Minibinder variants against a bacterial YokE-like PH domain-containing protein

Target sequence: MKFKVYDLNTINQAKAELGFNPNSLNLTVFLGPGNTAAMISYLTMFARDYYNLSFEQNGLLLIKRSKATNKLIKEDYTFIPNEEIQSIQFKSGLLMHRLFVTDRSGKRTIFRTSRFWLGIPWQAQSVKQVADSYGRQ

Starting binder sequence: DYAFLYKYFGDDTARYLISKLKRLYDKKGREAYDRIHDGLREAAENGDQPALNDTLEENEALLLSN

All structures and shifts in binding described here were computed, and none was tested experimentally.

Round 1. L52F+L56F reduced predicted binding relative to the starting design. Both binder leucines had rested against target F116, and L52 also against target L118. The variant could not be placed reliably, so crowding by the larger rings was only a possible explanation. The starting binder remained the working design.

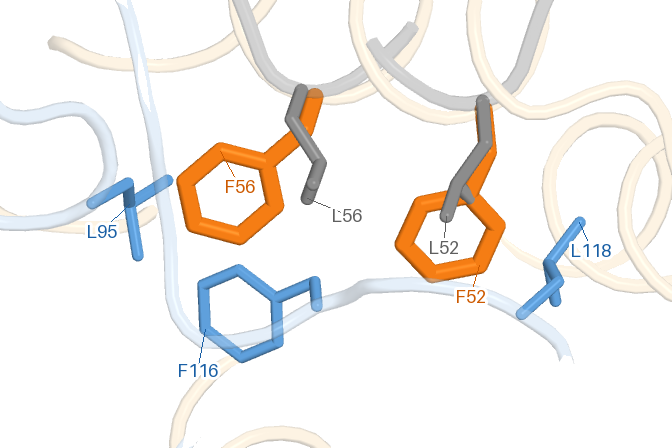
L52F+L56F superposed on the earlier pose near target L95, F116 and L118, with old side chains gray, new ones orange and target residues blue. Dashes in these pictures mark polar contacts in a single prediction; the description keeps to bonds found in a majority of the models.

Round 2. With K7E+Q49F, predicted affinity was much lower, and the pair was discarded. Binder K7 had lain near the like charge of target K2, while binder Q49 had hydrogen-bonded to the target backbone at F116 and L118. No dependable complex emerged, but a phenylalanine side chain cannot make those bonds, which may have outweighed any relief of repulsion.

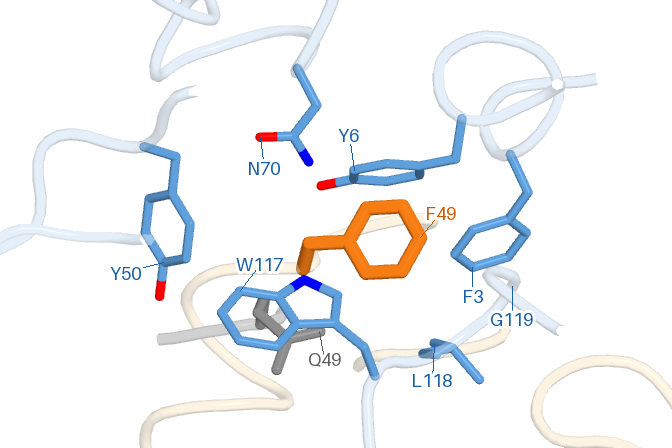
Q49F near target Y50, W117 and L118.

Round 3. K7Y+T13D greatly improved predicted binding and gave a new working design. Binder Y7 made no lasting contact but removed the positive charge near target K2. D13 kept the threonine's contact with target F116 and added a salt bridge to target R115, while binder Y16 lost contact with F116. Better charge matching probably helped, although the two changes were not separated.

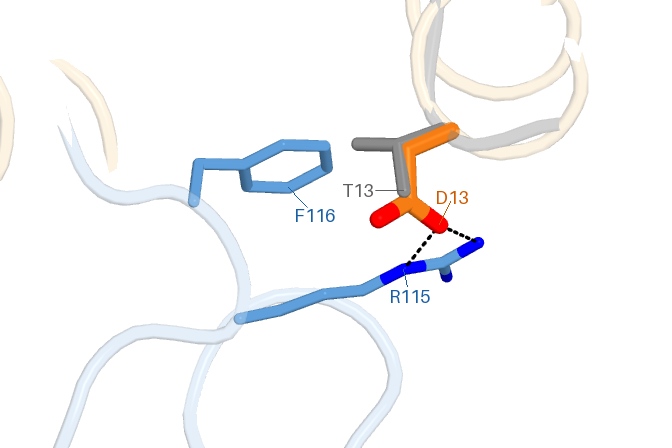
T13D near target R115 and F116, with the old binder superposed on the new pose.

Round 4. Predicted affinity was much higher with R15K+N59Q, which was carried forward. Binder position 15 made no persistent contact in either form, whereas the longer Q59 reached target L95, as N59 had not. Binder Y16 also met L95, and binder E60 gained a salt bridge to target R112. Fuller coverage of the exposed leucine may have contributed.

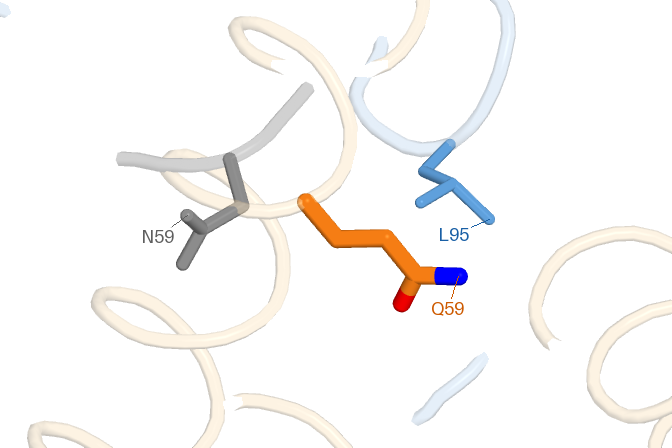
N59Q near target L95, with the old binder superposed on the new pose.

Round 5. Y7F+L63K lowered predicted affinity and was dropped. Binder position 7 stayed off the interface, and K63 still touched target L94, but now brought a charge to a hydrophobic contact. Binder E60 lost contact with target L95, and two salt bridges disappeared, suggesting a disturbance along the binder's fourth helix.

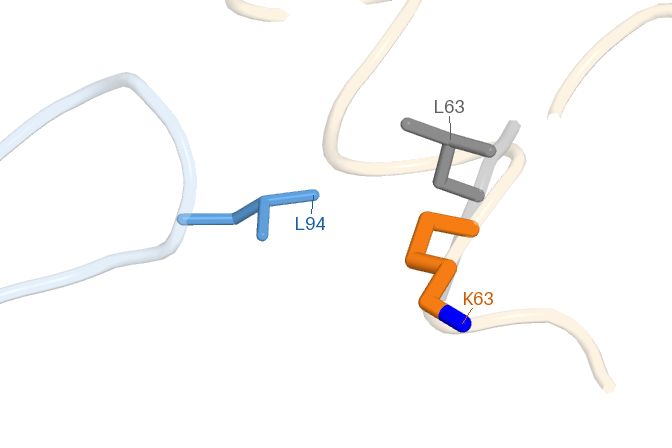
L63K beside target L94.

Round 6. Predicted binding was reduced by L52V+E60D, and the working design stood. The smaller binder V52 retained target L118 but no longer reached F116. Binder D60 kept hydrogen bonds to the target backbone at L95 and M96 but lost the one at L94 and the R112 salt bridge. Either shortening could have been responsible.

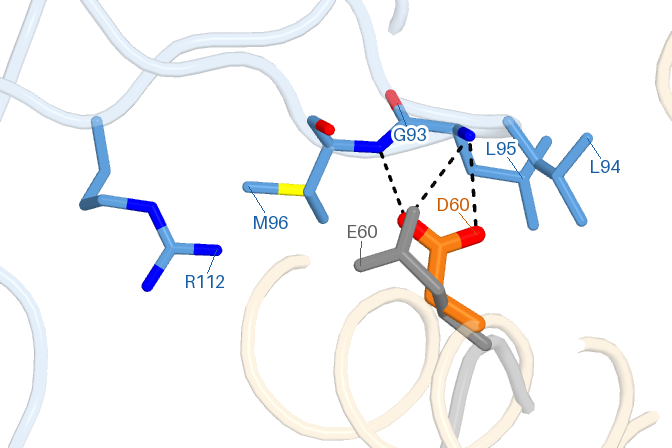
E60D near target L94, L95, M96 and R112.

Round 7. R23E+N53Q left predicted binding essentially unchanged and was not adopted. Binder position 23 gave up a marginal contact with target L94. Q53 traded a hydrogen bond to target Y50 for bonds to target S114 and the F116 backbone, while binder Q49 lost its own bond to F116. Gains and losses apparently balanced.

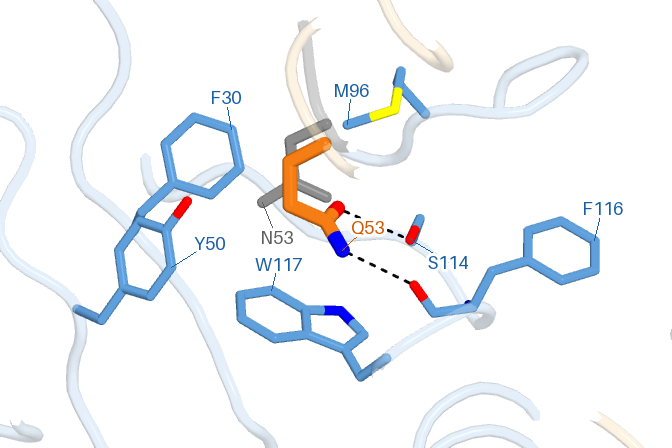
N53Q among target F30, Y50, S114, F116 and W117.

Round 8. Y7L+E60P was rejected, with predicted affinity far lower. Binder position 7 again made no stable contact. P60 lost all of the glutamate's interactions, including hydrogen bonds to the target backbone from L94 to M96. Proline cannot replace those bonds and tends to distort helices, making it the likelier cause.

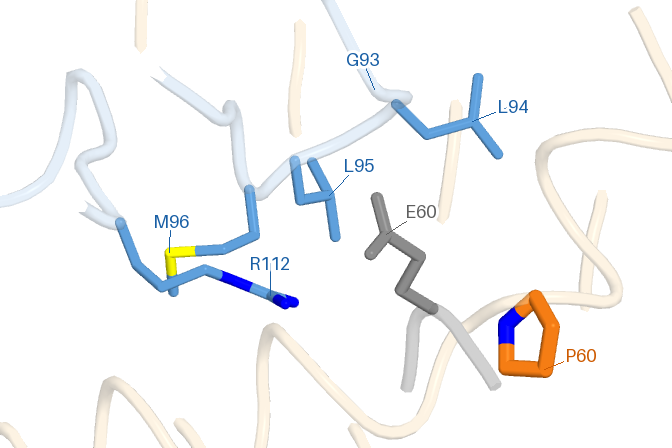
E60P near target L94, L95, M96 and R112.

Round 9. N53D+E57A made no appreciable difference to predicted binding and was set aside. Binder D53 preserved the contact with target F30 and the hydrogen bond to target Y50. A57 only grazed target M96 and lost the salt bridges to target R48 and R112, which suggested that these bridges were dispensable.

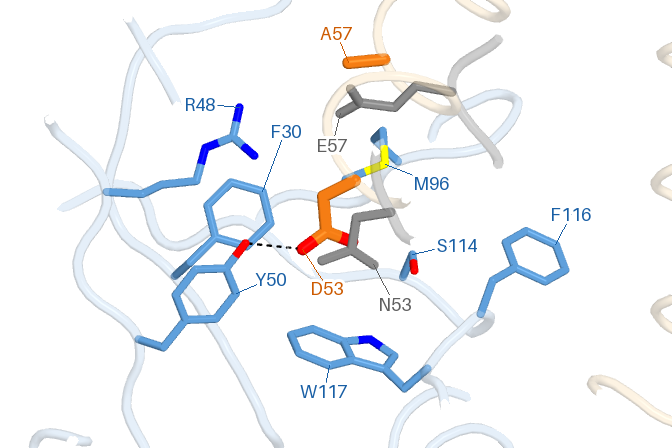
N53D+E57A near target F30, R48, Y50 and M96.

Round 10. Predicted binding was sharply reduced with L17T+L52A, which was not kept. Binder T17 exchanged contact with target F116 for a hydrogen bond to the target L94 backbone, and A52 lost target L118. Binder F9 shifted from F116 and L118 toward target L95. Shrinking both leucines appeared to unsettle the hydrophobic center of the interface.

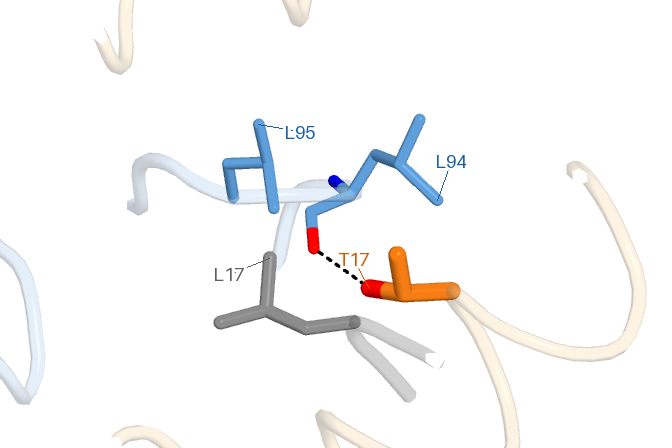
L17T near target L94 and L95, with the old binder superposed on the new pose.

Round 11. K20L+L56M gave about the same predicted affinity, so the working design was retained. Binder position 20 moved from target L94 to L95, and the flexible M56 added L95 while keeping target M96 and F116. Binder Y16 and E60 lost their packing against L95, so coverage seemed merely redistributed.

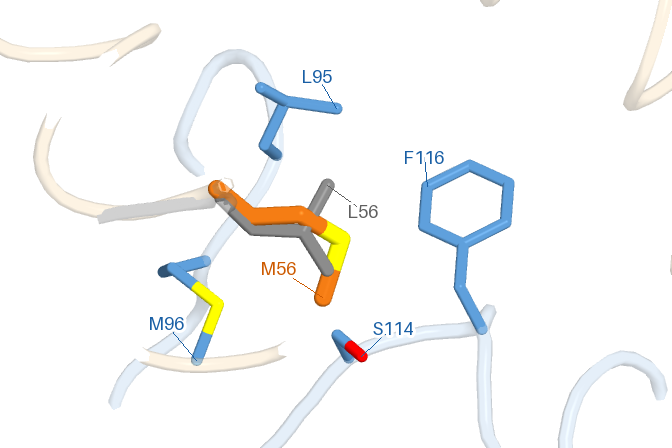
L56M among target L95, M96 and F116.

Round 12. Predicted binding held level with E45L+E57V, and neither change was taken up. Binder position 45 lost only a faint contact with target M1. V57 stayed against target M96 without the salt bridges to target R48 and R112, again implying that position 57 did not need a charge.

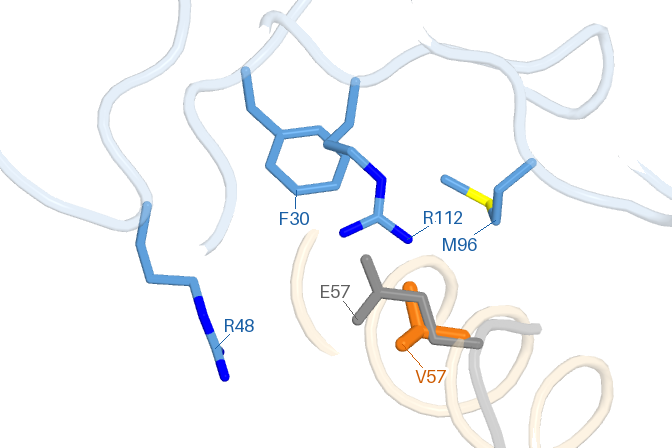
E57V near target R48, M96 and R112.

Round 13. D13S+E60D left predicted affinity about the same and was not carried forward. Binder S13 replaced the salt bridge to target R115 with a hydrogen bond and still touched target F116. D60 again bonded to the target backbone at L95 and M96. Its tolerance here pointed to L52V as the more probable liability in round 6.

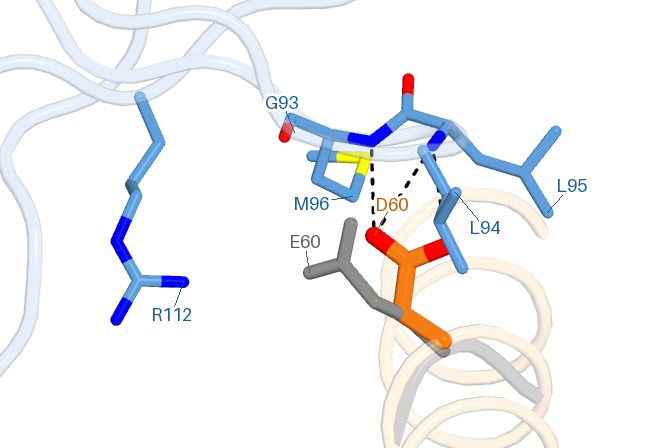
E60D beside target L94, L95, M96 and R112.

Round 14. Q49H+L56K caused a large reduction in predicted binding and was discarded. The position of this variant on the target was uncertain. Histidine may have been unable to reproduce binder Q49's hydrogen bonds to the target backbone, and lysine would have put a charge against hydrophobic target M96 and F116.

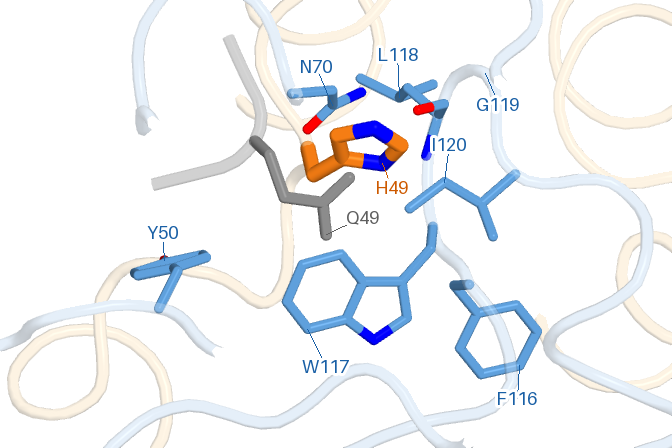
Q49H superposed on the earlier pose near target F116, W117 and L118.

Round 15. Predicted affinity was lower for Y16W+Q59Y, and the pair was dropped. Binder W16 touched target L94, L95 and F116 but lacked the tyrosine's hydrogen bond to the L94 backbone. Y59 met L95, as the glutamine had. The added aromatic bulk apparently did not make up for the lost bond, though neither change was tested alone.

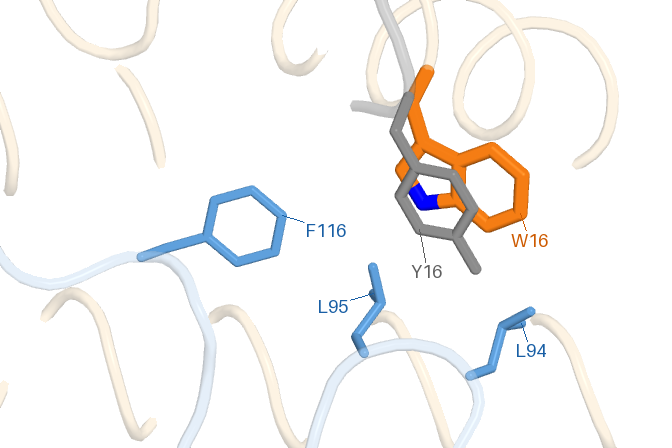
Y16W near target L94, L95 and F116.

Round 16. L56Y+E60V strongly reduced predicted binding and was rejected. Binder Y56 kept the leucine's contacts, added target L95 and hydrogen-bonded to the target F116 backbone. V60, however, touched only L95 and made no bonds to that loop's backbone. As in round 8, losing the carboxylate was a plausible cause.

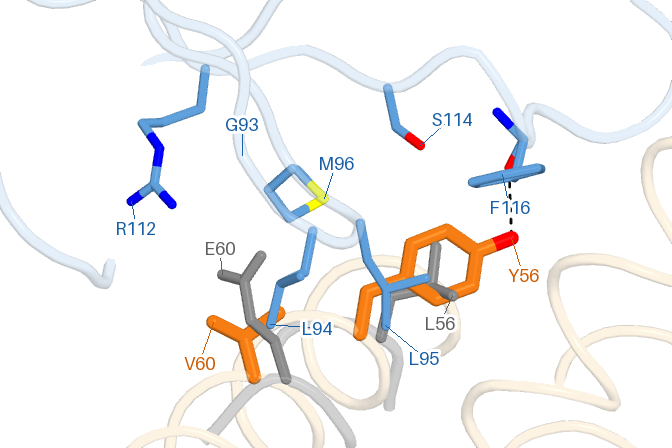
L56Y+E60V near target L94, L95, M96, R112 and F116.

Round 17. With F9R+E60A, predicted affinity was much lower, and the working design stayed in place. No trustworthy binding arrangement was found. Binder F9 had lain against target F116 and L118, a poor setting for arginine, and alanine could not supply binder E60's hydrogen bonds. Both changes may have been costly.

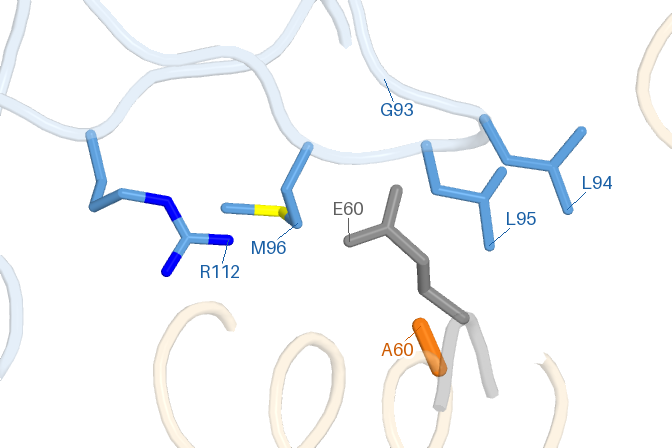
E60A superposed on the earlier pose near target L94, L95, M96 and R112.

Round 18. N46F+L56I left predicted binding effectively unchanged and was not adopted. Binder position 46 only brushed target M1 in either form. I56 kept target M96 and F116 and added L95, consistent with tolerance for similarly sized hydrophobic residues. Binder E60's salt bridge to target R112 disappeared without evident cost.

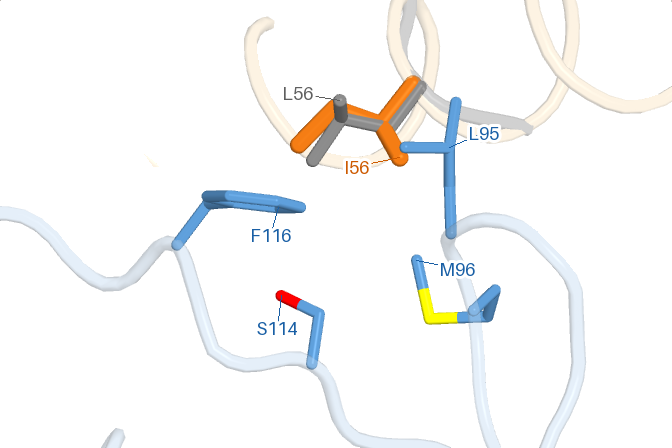
L56I among target L95, M96 and F116.

The best design overall came from round 4 and carried K7Y+T13D+R15K+N59Q. Its predicted affinity was much higher than that of the starting binder, and its interface was modelled with confidence.

Final binder sequence: DYAFLYYYFGDDDAKYLISKLKRLYDKKGREAYDRIHDGLREAAENGDQPALNDTLEEQEALLLSN

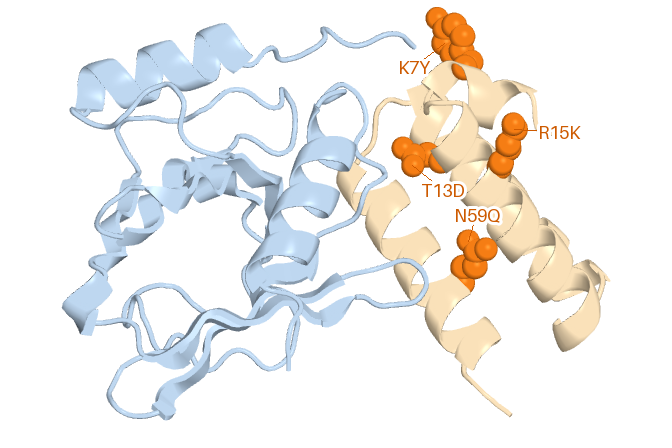
The final complex, with the target pale blue, the binder pale orange and side chains that differ from the start shown as orange spheres.

The predictions favored hydrophobic coverage of two target loops, L94 to M96 and F116 to L118, together with hydrogen bonds to their backbones. Because changes came in pairs, the preferences at single positions remained inferences. Binder F9, L17, L52 and L56 surrounded target F116, with leucine preferred at 52 and leucine, methionine or isoleucine accepted at 56. Binder Y16, Q59 and L63 covered target L94 and L95. The backbone bonds called for glutamine at binder position 49, tyrosine at 16 and a carboxylate at 60. Aspartate or serine at binder position 13 suited target R115, and the best design had no positive charge at position 7.

The predictions disfavored charges at binder positions 9, 56 and 63, shrinking L17 or L52, large rings at 16, 49, 52, 56 or 59 in place of the existing residues, and proline, valine or alanine at 60. Salt bridges from binder positions 57 and 60 appeared expendable, and extra contacts alone did not ensure higher predicted affinity.